Sequence variants of a nanobody against a secondary thiamine-phosphate synthase enzyme

A glutamate projecting from an acidic helix marks the site studied here on a secondary thiamine-phosphate synthase enzyme from Eubacteriales. Beside the helix, a strand and a loop offer nonpolar side chains and exposed backbone. The binder is a 123-residue nanobody. All structures and outcomes below come from computation, not from measurements of binding.

Target sequence: MNNAKQTFTITIPSKTGYMDLTEDVMECVRRSNIRNGIITVSSMHTTASVFTATNDPEALNGYLKYYEKVSTLAEEPLRAAICHQLAGGSVTAAICDSEISLGLSQYIIYMDFDGEREKTVEINIVGE

Starting nanobody sequence: EVQLVESGGGLVQPGGSLRLSCAASGFTFISYIMSWVRQAPGKGLEWVATISYRSKNIDYVDSVKGRFTISRDNAKKSLYLQMNSLRAEDTAVYYCAARPRFVSWGDDDYTYRGQGTLVTVSS

Residues are numbered sequentially along each chain, not by an antibody scheme. In the starting model, the nanobody's CDR2 loop meets the helix, where binder Ser52 and Asn57 hydrogen-bond to that glutamate, Glu23. CDR3 covers the target's strand and loop. Each variant is compared with the parent sequence, the best design up to that point.

In the F102M variant, the binder's predicted hold on the target is weaker. In the parent, Phe102 of CDR3 rests against a hydrophobic patch formed by target Ile12, Pro13 and Met19. Methionine is also nonpolar, but its flexible chain may cover this patch less well than a rigid ring. The variant cannot be placed reliably, so its own contacts are unknown.

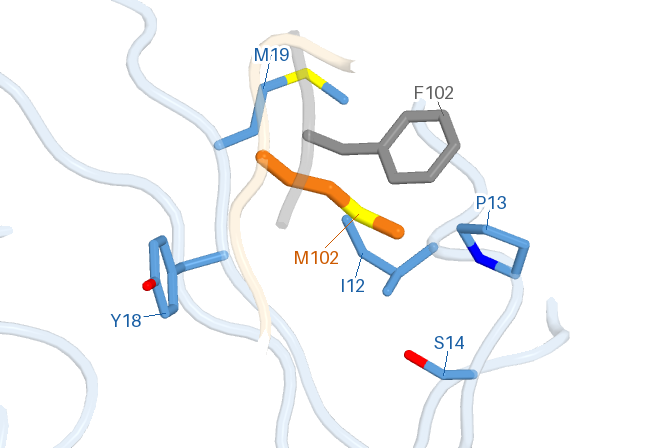
F102M near target Ile12, Pro13 and Met19, with the old side chain in gray, the new one in orange and target residues in blue. These views use one predicted model apiece and draw its polar contacts as dashes; the description keeps to bonds found in a majority of the models.

Set against the parent sequence, the Y53E+V103L+G106N variant is predicted to bind more weakly. Tyr53 of CDR2 hydrogen-bonds to the backbone of target Asp20 and Glu23. In CDR3, Val103 lies against target Tyr18 and pairs with its backbone, while Gly106 grazes target Ser14. A new glutamate facing an acidic helix could be repelled, but the variant's geometry is uncertain and no single change can be blamed.

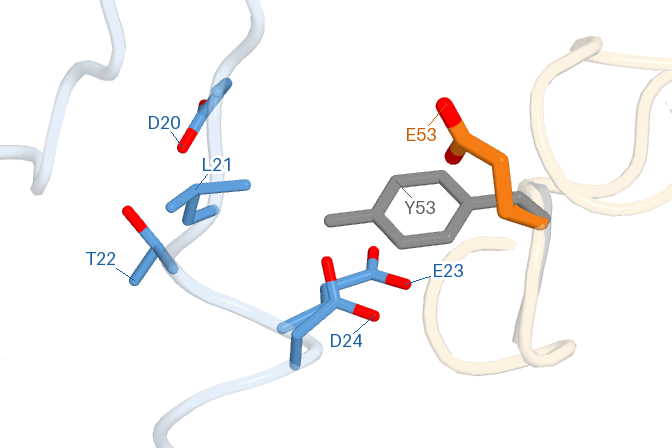
Y53E near target Asp20, Glu23 and Asp24, with the variant laid onto the parent's pose.

Modelled binding after R101L deteriorates. Arg101 of CDR3 lies along target Met19, hydrogen-bonds to the backbone of Asp20 and forms a salt bridge with Asp24. Leucine could supply the nonpolar contact but neither polar interaction. That is a likely cause, although no dependable structure of the variant complex is available to check it.

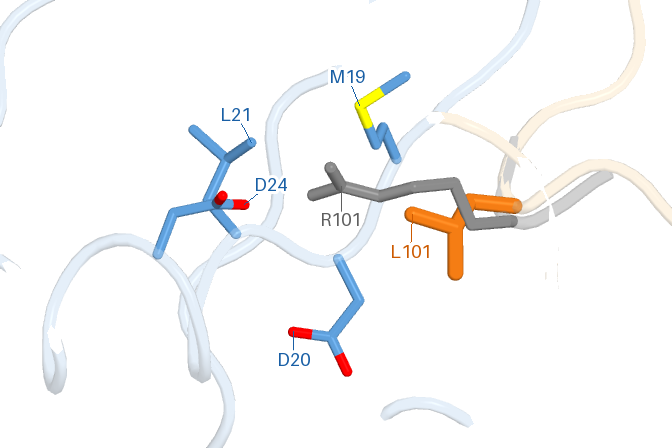
R101L near target Met19, Asp20 and Asp24, with the variant superimposed on the parent's pose.

In silico, R54D+K56R+T111D should lower affinity for the target. In CDR2, Arg54 forms a salt bridge with target Asp24, and Lys56 forms one with target Glu27 while sitting near the like-charged Arg30. Thr111 of CDR3 makes no lasting contact. Reversing the charge opposite Asp24 is a plausible liability, but the changes are not separated and the variant's binding mode is unresolved.

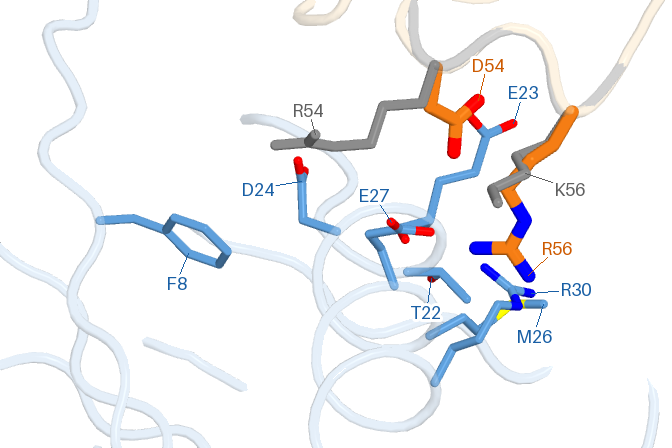
R54D and K56R near target Glu23, Asp24, Glu27 and Arg30, with the variant laid onto the parent's pose.

R101N seems to diminish predicted affinity, and the variant settles into no trustworthy position. Asparagine can form hydrogen bonds, but it is short and neutral, so it cannot replace the salt bridge to target Asp24. Together with the leucine result, this suggests that binder position 101 depends on arginine's reach and charge.

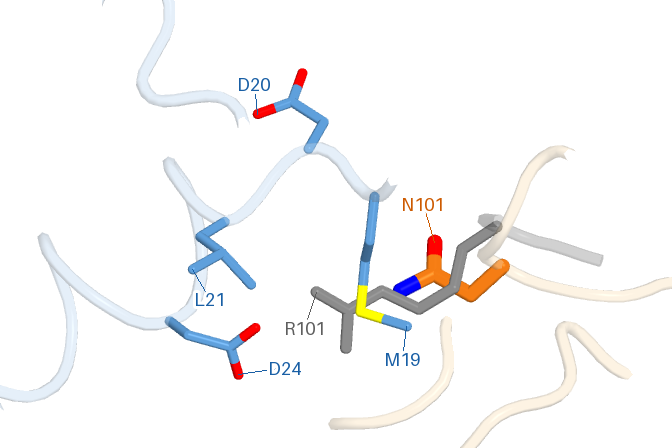
R101N beside target Met19, Asp20 and Asp24.

Against the target, the W105P form is predicted to perform better than the parent sequence. Trp105 of CDR3 makes a backbone hydrogen bond with target Thr16 and spreads across Thr16, Gly17, Tyr18, Leu60, Asn61, Leu64 and Met111. Proline keeps only the packing against Tyr18, Asn61 and Leu64, while binder Arg54 gains contact with target Glu23. The smaller footprint does not itself explain the gain, though proline's restricted backbone may favor a suitable loop shape. W105P is carried forward.

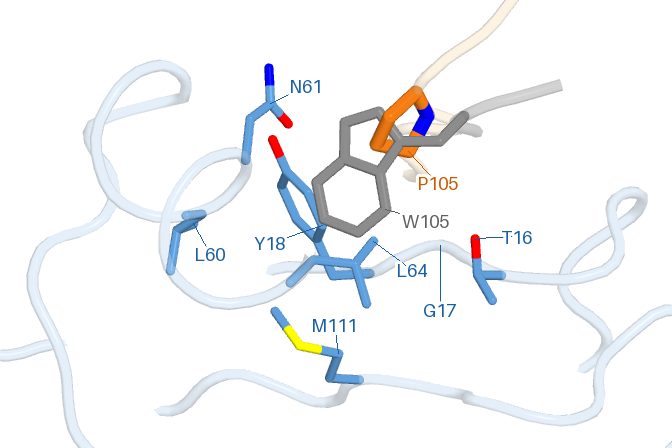
W105P among target Thr16, Tyr18, Asn61, Leu64 and Met111.

In the S31N+K56H+G106N variant, the binder's computed hold on the target is stronger. In this parent, binder Lys56 only leans on target Glu23, whereas histidine also reaches Met26. Asn31 of CDR1 and Asn106 of CDR3 brush target Met19 and Thr16, respectively, from positions that had no steady contact. A largely neutral ring may suit the methionine and the nearby target Arg30, but the credit cannot be divided. All three changes enter the parent sequence.

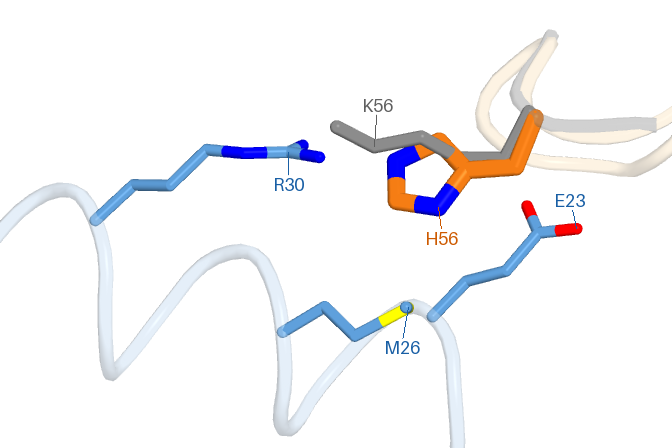
K56H beside target Glu23, Met26 and Arg30.

Compared with this parent, the F102L variant is predicted to bind far more weakly. Binder Phe102 here covers target Pro13 and Met19, and the leucine variant yields no reliable arrangement. As with methionine, hydrophobicity alone appears insufficient, perhaps because a flat aromatic face stacks especially well on a proline ring.

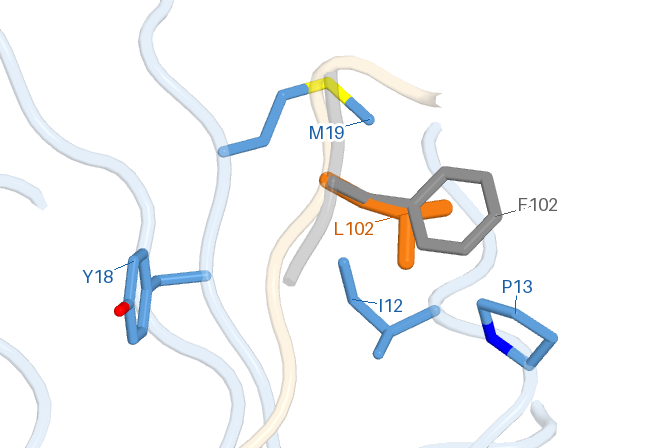
F102L beside target Ile12, Pro13, Tyr18 and Met19.

Predicted binding after S55K deteriorates. Ser55 of CDR2 only skims target Glu23, and lysine does the same. The added positive charge finds no salt bridge despite the acidic helix nearby, and the contacts do not explain the loss.

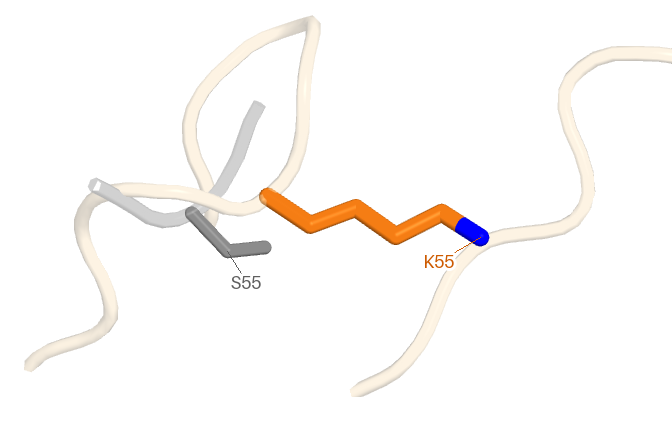
S55K, with no target residue near enough to be drawn.

In silico, F102I should reduce affinity for the target. Isoleucine retains the phenylalanine's contacts with target Pro13 and Met19 and adds Ile12. Touching more residues therefore need not mean a better fit, and the three aliphatic replacements together point to a preference for the aromatic ring.

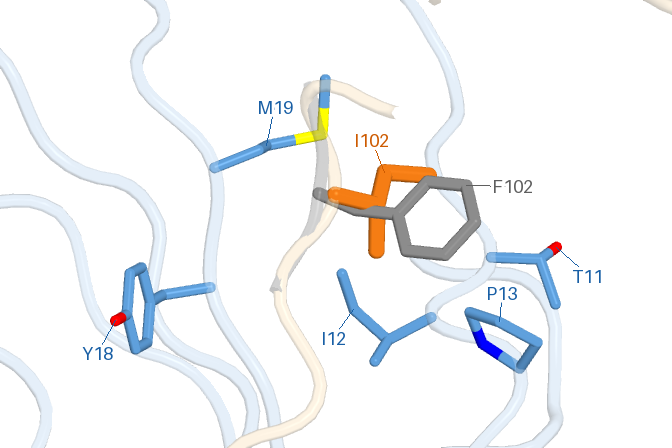
F102I beside target Ile12, Pro13 and Met19.

S104W seems to diminish affinity in the model. Ser104 of CDR3 hydrogen-bonds to target Ser14, and tryptophan exchanges that bond for packing against Pro13 and Ser14. The bulky ring may be a poor match for this partly polar stretch of loop.

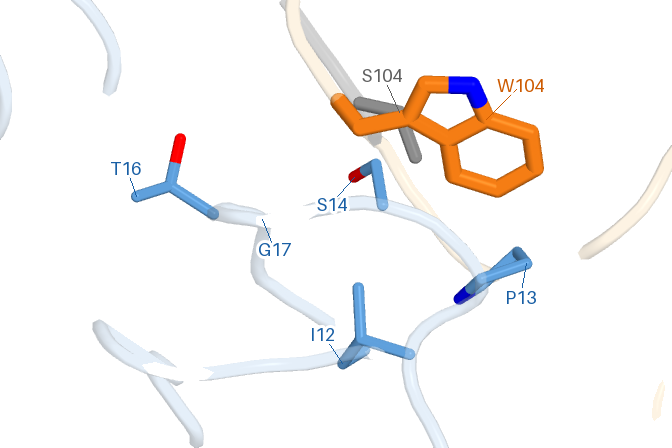
S104W near target Pro13, Ser14 and Thr16.

Against the target, the D107S form performs better than the parent sequence in the predictions. Asp107 of CDR3 touches target Ser14 but lies close to the like-charged target Glu116. Serine makes no persistent contact, so relief of repulsion is a reasonable explanation. Elsewhere, binder Phe102 gains contact with target Ile12, and binder Ser104 loses its hydrogen bond to target Ser14. D107S joins the parent sequence.

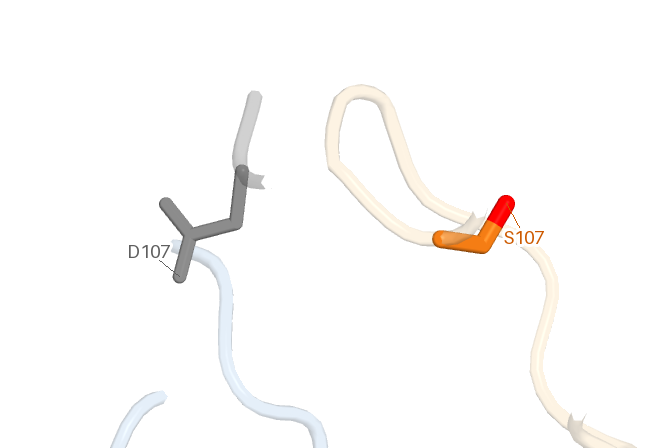
D107S, with the earlier binder laid onto the variant's pose and no target residue close enough to be drawn.

In the P105H variant, the binder's predicted hold on the target is about unchanged. By now, binder Pro105 only grazes target Ser14 and Thr16. Histidine adds a hydrogen bond to Ser14, which may offset the loss of proline's rigidity. The parent keeps proline.

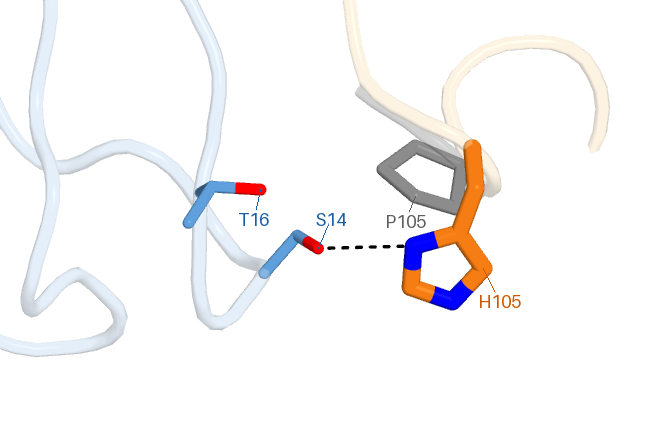
P105H near target Ser14 and Thr16.

Relative to the parent sequence, the Y53N variant is expected to bind more weakly. Binder Tyr53 now lies against target Glu23 and Asp24, hydrogen-bonding to their backbone, to that of Asp20 and to the Asp24 side chain. Asparagine retains only the bond to the Asp24 side chain. It is probably too small to combine packing with hydrogen bonding as tyrosine does.

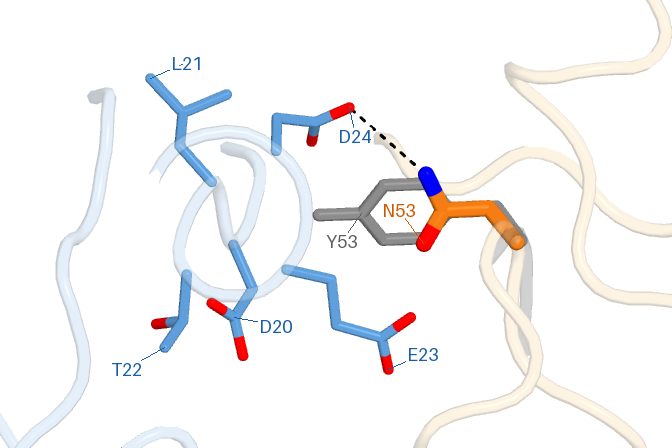
Y53N beside target Asp20, Glu23 and Asp24.

Computed binding after P105L deteriorates. Leucine, like proline, makes only glancing contact with target Ser14 and Thr16, and binder Phe102 loses its contact with target Ile12. Leucine may give up proline's backbone constraint without the compensating hydrogen bond that histidine provides.

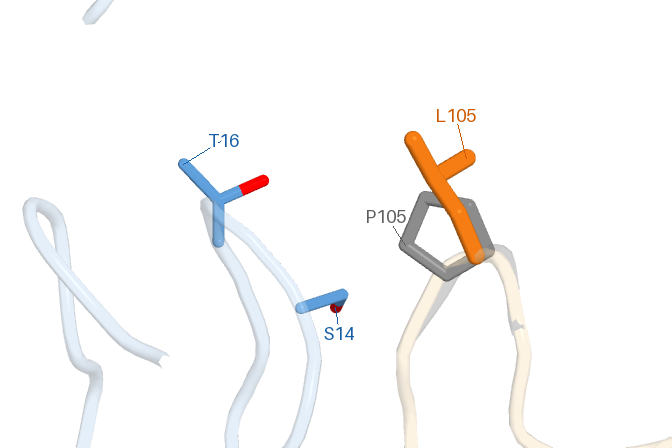
P105L near target Ser14 and Thr16.

In silico, S55L should lower affinity sharply. Leucine scarcely meets target Glu23, much like serine, but the neighboring contacts suffer. Binder Tyr53 loses its hydrogen bonds to the backbone of target Glu23 and Asp24, and binder Arg54 no longer rests on target Glu27. Taken with S55K, this suggests that a small residue here helps CDR2 seat against the helix.

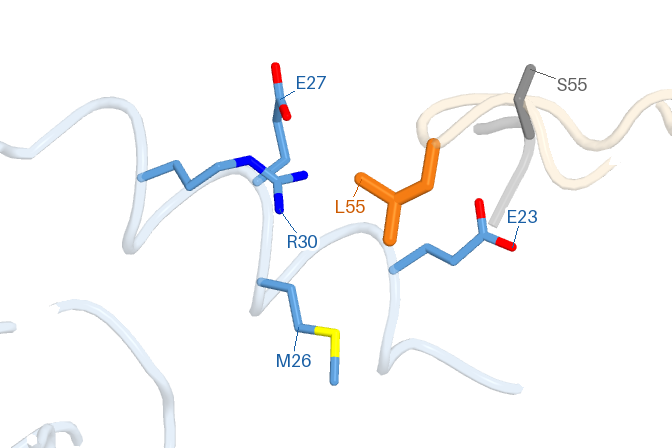
S55L near target Glu23, Met26, Glu27 and Arg30.

N106D seems to diminish predicted affinity. Binder Asn106 hydrogen-bonds to the backbone of target Pro13, whereas aspartate, which lacks the amide donor, makes no stable contact. Binder Ser104 regains its bond to target Ser14, and binder Pro105 meets target Leu64. These gains apparently do not offset the losses, which extend to binder Tyr53's bond with the target Asp24 backbone and the packing of binder Arg54 and Phe102 against target Glu27 and Ile12, respectively.

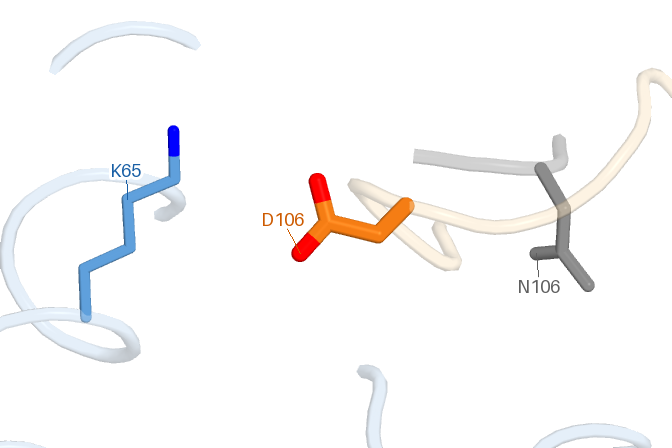
N106D near target Lys65, with the earlier binder laid onto the variant's pose.

The best design overall is S31N+K56H+W105P+G106N+D107S. It ranks far above the starting nanobody in predicted binding, and its interface is modelled with moderate confidence.

Final nanobody sequence: EVQLVESGGGLVQPGGSLRLSCAASGFTFINYIMSWVRQAPGKGLEWVATISYRSHNIDYVDSVKGRFTISRDNAKKSLYLQMNSLRAEDTAVYYCAARPRFVSPNSDDYTYRGQGTLVTVSS

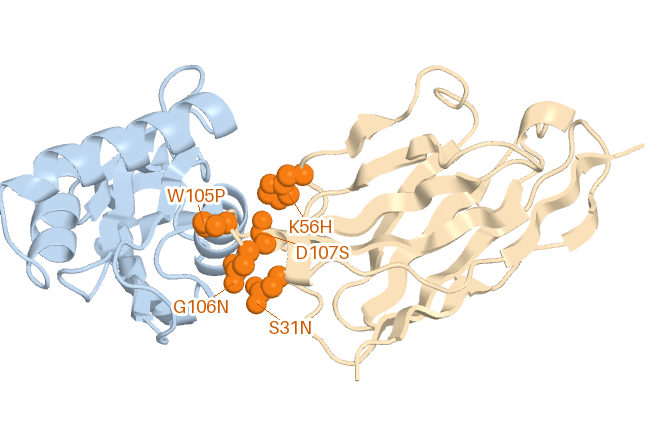
The whole final complex, with the target in pale blue, the binder in pale orange and side chains that differ from the start as orange spheres.

The predictions favor a binder that meets this target's acidic helix with well-placed hydrogen bond donors and positive charges. Binder Ser52 and Asn57 bond to target Glu23, binder Arg54 and Arg101 form salt bridges with target Asp24, and binder Tyr53 supplies both a ring for packing and bonds to the target backbone. Binder His56 reaches target Met26, although its benefit is not isolated. Along the target's strand and loop, the favored binder has an aromatic Phe102 over Ile12 and Pro13, Val103 paired with the backbone of Tyr18, and a neutral amide at position 106 bonded to the backbone of Pro13.

Around these anchors, the predictions favor serine at binder positions 55, 104 and 107, and proline or histidine at 105. They disfavor aliphatic replacements for Phe102, shorter neutral side chains in place of Tyr53 or Arg101, bulk at 55 or 104, tryptophan or leucine at 105, and negative charge at 106 or 107. Acidic residues at binder positions 53 and 54 also look unsuitable, though they are tested only alongside other changes.